Editing a nanobody against an Acetobacter antirepressor C-terminal domain protein

The target is an Acetobacter protein containing an antirepressor C-terminal domain, of which this sequence may be just one domain: MPLSQFTRAAHANGFIFKQNGKWNAYSDKVKAGYCYVKFHPYRDRDGDERFSPQVFFTPKGITRLVKITGQH

The starting binder is a nanobody (VHH): QVQLQESGGGLVQAGGSLRLSCAASGRTSILQFMGWFRQAPGKEREFVTAIALLTDRTNYADSVKGRFTISRDNAKNTAYLQMNSLKPEDTAVYYCAGGTGVFSRKESDYDYWGQGTQVTVSS

Computed backbone of the complex, before any changes:
């Protein structure tokens, strides 16, 4: 499955959402073991430390999403 | 939408302890972090502490490190603030806050706010 198709399916099926140009994961999908979020530190222009989210999918999450798409 | 409700505020003597709770309700699956800000009379609201709900990463203002501990119970959609060794300068209205994006100390990164609970520390 191409990455863009996977991202669209994940968004459409309530795995991920976009906030301020960044993807984040719904907590129920993280709790279910479908994905996890890593925070990457950076400093903004005022020098304050901030943490930008990045979503990763587990093999369980990939399998679940493929099953959801394949059921059409 | 997310609703936040604080509880546990009150009057306590210096050196004492209080535990604040913040219960989140509504569309809570979008919350990524919860935290606490406080506002003393005549001062601007300031960051106290926050926790990333998915990773347990914490952030503490220097003035409360070692005395305050934030924790969470995701099954109850609740964050807790254990406040120990309280000082009169901790007297303030404490606000629970929640965010959905970048985890930070900045008030502007928090999208949801409670009504506030008064904490008063007498000498």
């Amino acid at each position: 499955m191409p990455l863009s198709q996977f991202t669209r399916a994940a968004h459409a099926n309530g795995f991920i959402f976009k906030q301020n140009g960044k993807w984040n994961a719904y907590s129920d999908k993280v709790k279910a073991g479908y994905c996890y979020v890593k925070f990457h530190p950076y400093r903004d222009r005022d020098g304050d430390e901030r943490f930008s989210p990045q979503v990763f999918f587990t093999p369980k999450g990939i399998t679940r999403l493929v099953k959801i798409t394949g059921q059409h | 939408q997310v609703q936040l409700q604080e509880s546990g505020g009150g009057l306590v003597q210096a050196g004492g302890s209080l535990r604040l709770s913040c219960a989140a309700s509504g569309r809570t699956s979008i919350l990524q972090f919860m935290g606490w800000f406080r506002q003393a009379p005549g001062k601007e609201r300031e960051f106290v502490t926050a926790i990333a709900l998915l990773t347990d990463r914490t952030n503490y203002a220097d003035s409360v490190k070692g005395r305050f501990t934030i924790s969470r119970d995701n099954a109850k959609n609740t964050a807790y603030l254990q406040m120990n060794s309280l000082k009169p300068e901790d007297t303030a209205v404490y606000y629970c806050a929640g965010g959905t994006g970048v985890f930070s100390r900045k008030e502007s990164d928090y999208d949801y706010w409670g009504q506030g609970t008064q904490v008063t520390v007498s000498s």

The site on the target includes the strand residues F17, Q19, K22, N24, A25, V37 and F39, a helical stretch from S27 to V30, the loop residues N20 and Y26, and a charge-rich segment from Y42 to P53. Numbering is sequential along each chain and follows no antibody scheme. All structures, and all judgments of whether binding rises, falls or holds, are computed rather than measured. Each mutant is made from, and compared with, the best design so far, called the incumbent.

The first mutant is T100I, in CDR3. The starting nanobody has no reliable pose, so T100 has no assignable partners. Predicted binding is essentially unchanged, and a larger, nonpolar side chain leaves the complex just as unsettled. The start remains the incumbent.

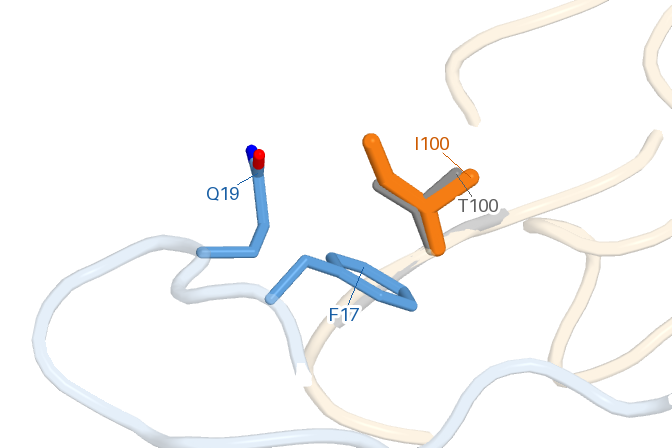
T100I near target F17 and Q19, with the old side chain in gray, the new one in orange and target residues in blue. Only one of the repeated predictions is pictured each time, with dashes for its possible hydrogen bonds; the description keeps to bonds found in a majority of the models.

I30S swaps a hydrophobic CDR1 residue, also without known contacts, for a small polar one. The mutant is neither a better nor a poorer predicted binder and is not kept. With no dependable pose, the tie says little about what this position needs.

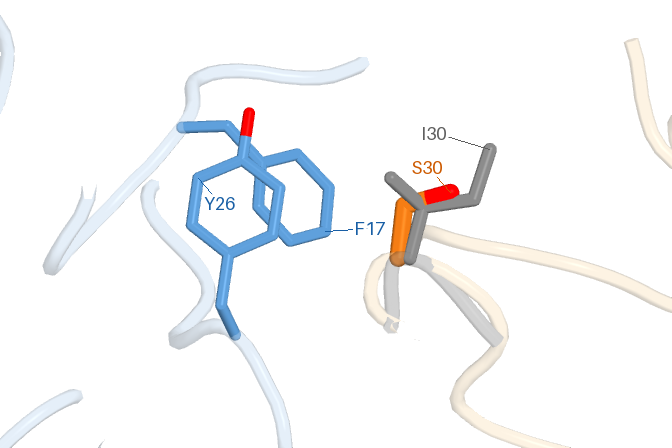
I30S near target F17 and Y26.

T100K puts a long, positively charged side chain in place of the unplaced CDR3 threonine. The modelled interface stays about level. Lysine brings no defined pose, and the incumbent stands.

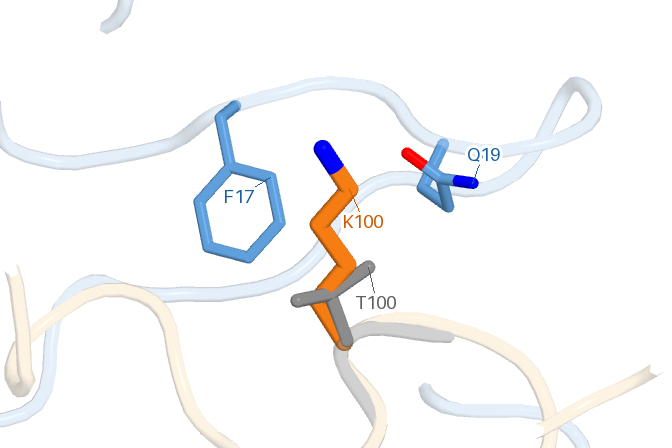
T100K near target F17 and Q19.

T100Q offers a neutral amide at the same position, still with no contacts to compare against. Predicted binding again holds steady, and the edit is dropped. Nonpolar, charged and polar replacements have all left the nanobody without a clear placement.

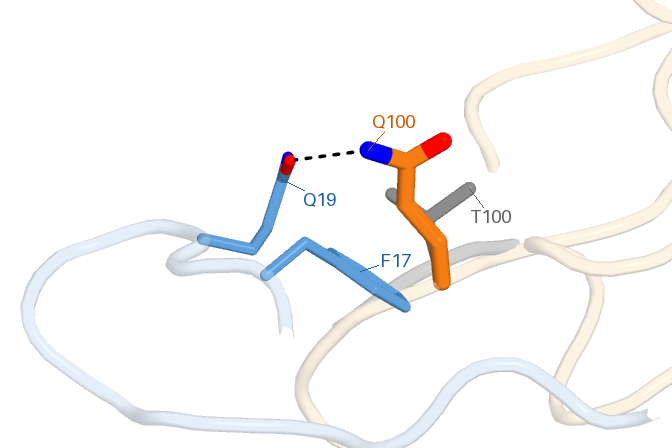
T100Q near target F17 and Q19.

In CDR2, R57H replaces an arginine of unknown contacts with a shorter, mostly neutral ring. The result is much the same predicted binder, with its position on the target still uncertain. The start is retained.

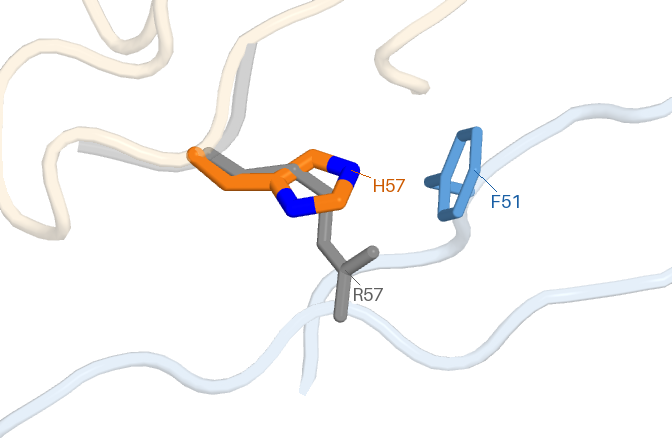
R57H near target F51.

S29R lengthens a CDR1 serine that has no established partner. The modelled interface improves, and this mutant becomes the incumbent. A pose now emerges, with R29 lying against target Y26, forming a salt bridge with D28 and making a backbone-to-backbone hydrogen bond with S27. Arginine's long stem and charged tip suit an aromatic ring beside an acid, and probably anchor CDR1 despite the like charge of target K29 nearby.

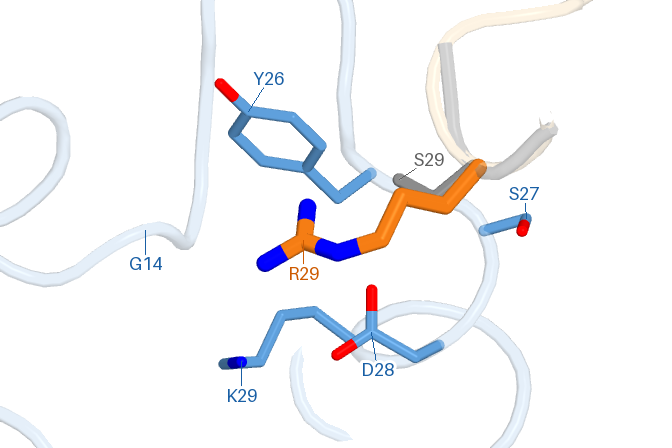
S29R with target G14, Y26, S27, D28 and K29.

Q32E alters a CDR1 glutamine that rests on target N24 and hydrogen bonds to the backbone of A25. It is a far poorer predicted binder and is discarded. The pose is no longer reliable. Glutamate has nearly the same shape but cannot donate a hydrogen bond, so a likely cause is a lost bond to a backbone carbonyl, compounded by a charge that is costly to bury.

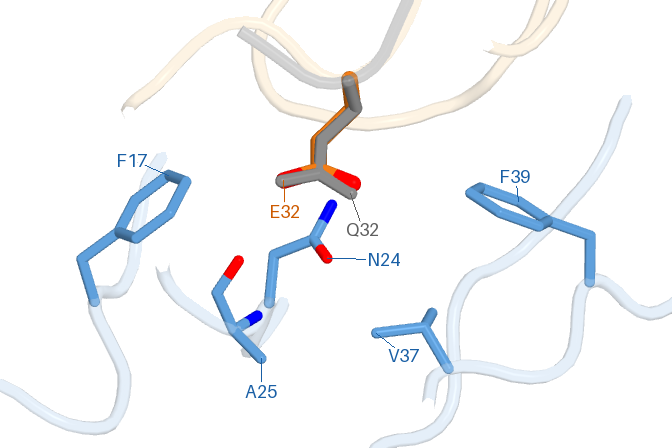
Q32E with target F17, N24, A25, V37 and F39.

T100I returns, now alongside R29. Here T100 contacts target F17 and Q19, and its backbone bonds to N24. The modelled interface improves greatly, making S29R/T100I the incumbent. I100 keeps both packing partners, but its backbone now bonds to target N20, while binder G101 takes up N24. Isoleucine plausibly fits the F17 ring better and reseats the loop. The same edit made no difference earlier, which suggests that it pays only once the nanobody is anchored.

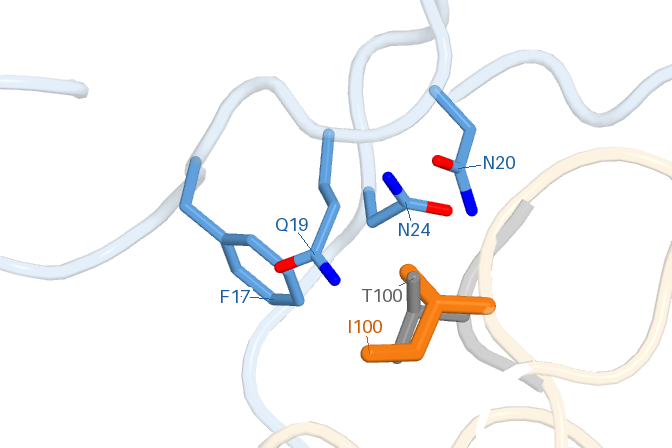
T100I with target F17, Q19, N20 and N24.

R57V shortens the CDR2 arginine, which lies against target F51. Predicted binding falls sharply, so the incumbent stays. V57 makes no stable contact, and CDR3 shifts too: G101 loses its bond to target N24, I100 takes it over, and V102 leaves target K22. With CDR2 otherwise as it is, valine seems unable to reach the ring.

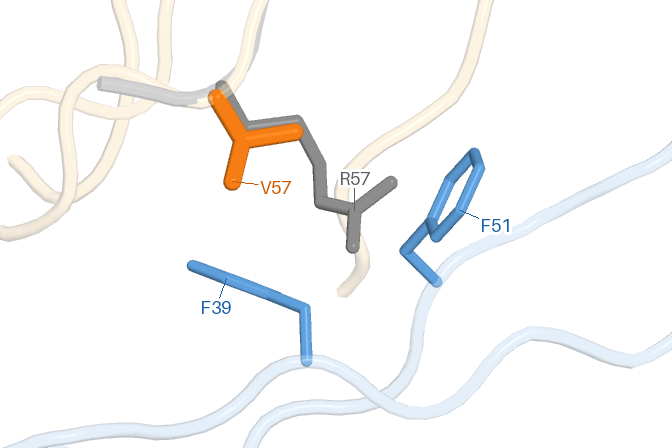
R57V with target F39 and F51.

L54V trims a CDR2 leucine that sits on target S27 and V30. The modelled interface deteriorates badly, and the edit is rejected. No dependable pose survives. Valine is also hydrophobic, so the trouble is probably its shorter reach toward the helix, perhaps worsened by branching next to the backbone.

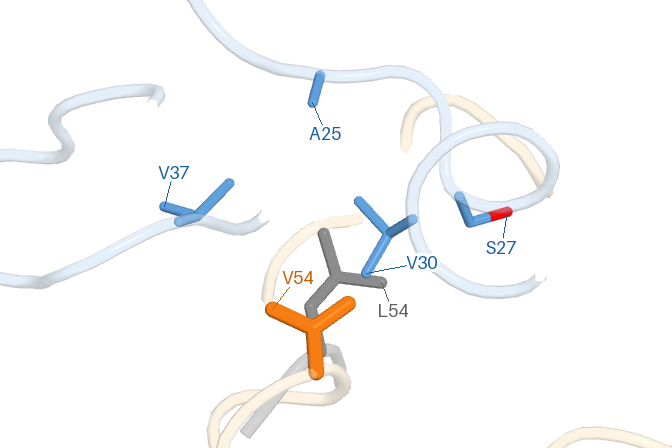
L54V with target A25, S27, V30 and V37.

I100Q puts an amide in place of the isoleucine that packs against target F17 and Q19 and bonds through its backbone to N20. This is a much poorer predicted binder, and I100 stays. Q100 touches the same pair and even hydrogen bonds to Q19, while R29 gains a bond to the backbone of target G14. However, the backbone bond at position 100 reverts to N24, and G101 loses its own. As with threonine, a polar side chain here appears to seat the loop less well.

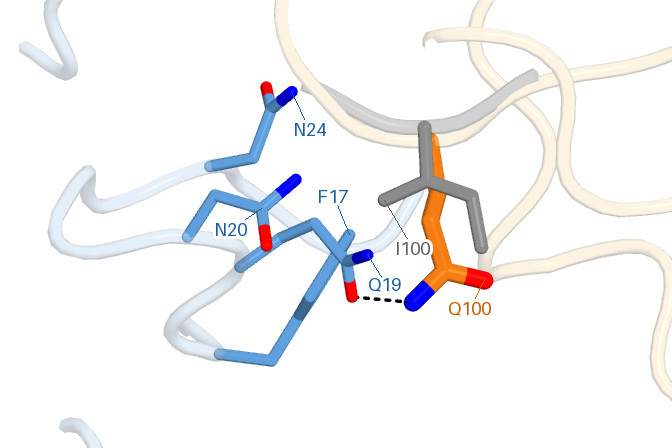
I100Q with target F17, Q19, N20 and N24.

T55A/R57V changes two CDR2 residues, T55 resting on target F39 and R57 on F51. The double mutant is a better predicted binder and takes over as the incumbent. A55 keeps F39, and this time V57 does reach F51. Binder L54 also gains target V37, N59 gains F51, and V102 gains S52. Since R57V alone was so damaging, T55A evidently rescues it, perhaps because a smaller residue lets the loop settle closer to the aromatic rings. How T55A would fare alone is unknown.

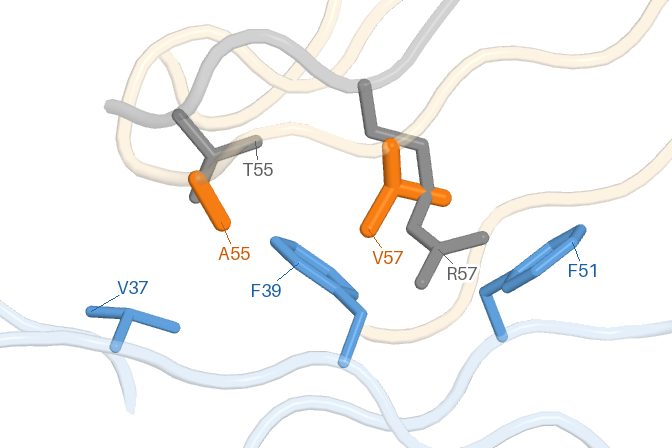
T55A/R57V with target V37, F39 and F51.

Y112I replaces a CDR3 tyrosine that only grazes target Q19. The modelled interface deteriorates, and the tyrosine is kept. I112 has no lasting target contact. R29 picks up target G14, but I100 loses F17 and its bond to N20, and N59 loses F51. So faint an original contact hardly explains this; the ring may instead support the shape of CDR3.

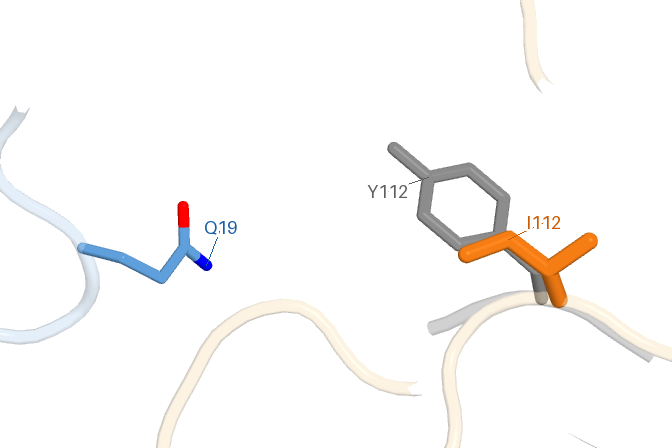
Y112I with target Q19.

A52R/V102D introduces two charges. Binder A52, in CDR2, touches target F39, and V102, in CDR3, touches target K22, R50 and S52. The pair gives a far poorer predicted binder and is not carried forward. R52 still meets F39, and D102 forms salt bridges with K22 and R50 and a hydrogen bond with Y42. Yet L54 loses V37, A55 loses F39 and V57 loses F51. The bulky arginine may push CDR2 away, or burying the aspartate may cost more than its bonds return; neither edit is tested separately.

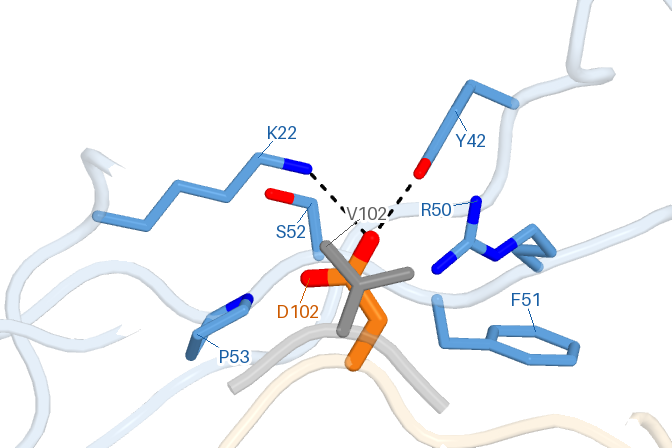
V102D with target K22, Y42, R50, F51, S52 and P53.

L54A cuts back the leucine that now spans target S27, V30 and V37. The modelled interface deteriorates steeply, leaving the incumbent in place. A54 only brushes V30 and V37, while binder N59 loses F51 and the I100 backbone switches from target N20 to N24. Together with L54V, this suggests that the patch needs leucine's full length.

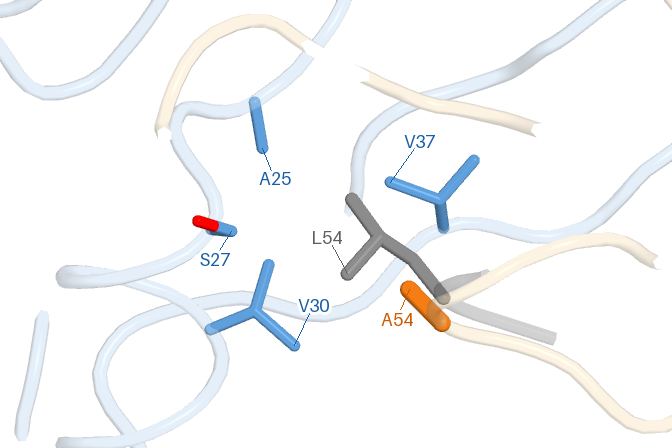
L54A with target A25, S27, V30 and V37.

F103H changes the CDR3 ring that packs against target F39 and F51 and pairs backbone to backbone with F51. The mutant is a much poorer predicted binder and is set aside. H103 retains all these contacts, so they alone do not explain the drop. Elsewhere, binder I100 loses F17 and N20 and N59 loses F51, although Q32 gains F17 and R29 gains G14. A smaller, more polar ring probably makes a worse partner for two phenylalanines.

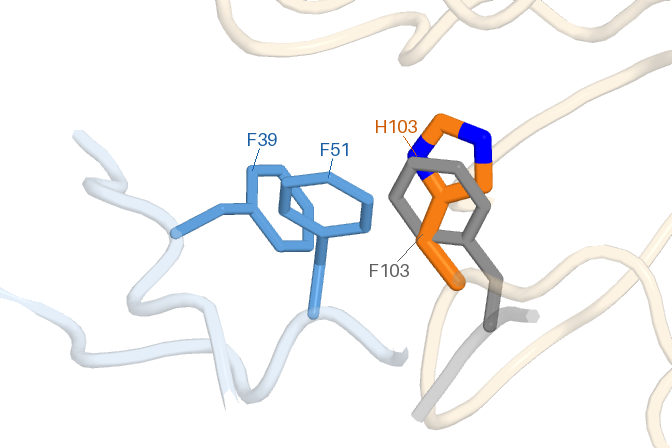
F103H with target F39 and F51.

The best design overall is S29R/T55A/R57V/T100I, a far better predicted binder than the start, with a confidently modelled interface: QVQLQESGGGLVQAGGSLRLSCAASGRTRILQFMGWFRQAPGKEREFVTAIALLADVTNYADSVKGRFTISRDNAKNTAYLQMNSLKPEDTAVYYCAGGIGVFSRKESDYDYWGQGTQVTVSS

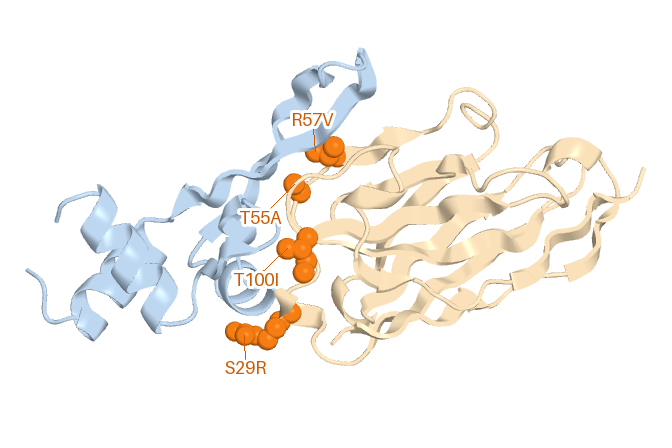
The whole final complex, with the target in pale blue, the binder in pale orange and the side chains that differ from the start as orange spheres.

For this target, the predictions favor a largely nonpolar center held by well-placed polar contacts. In CDR1, they favor arginine at 29, against target Y26 and D28, and a neutral amide at 32, bonded to the A25 backbone. In CDR2, they favor leucine at 54, across target S27, V30 and V37, and the combination of A55 and V57 against F39 and F51. In CDR3, they favor isoleucine at 100, on target F17 and Q19, and phenylalanine at 103, on F39 and F51, with Y112 kept as a likely support. Binder K106 also forms modelled salt bridges with target D44, D46 and D48, and D109 with R50, though neither position is varied.

The computed results argue against shortening L54, charging Q32, putting polar side chains at 100 or 103, making R57V without T55A, and combining R52 with D102. They also suggest that extra hydrogen bonds or salt bridges are no gain when the surrounding packing slips, and that an edit that does nothing before a pose exists deserves another try afterwards.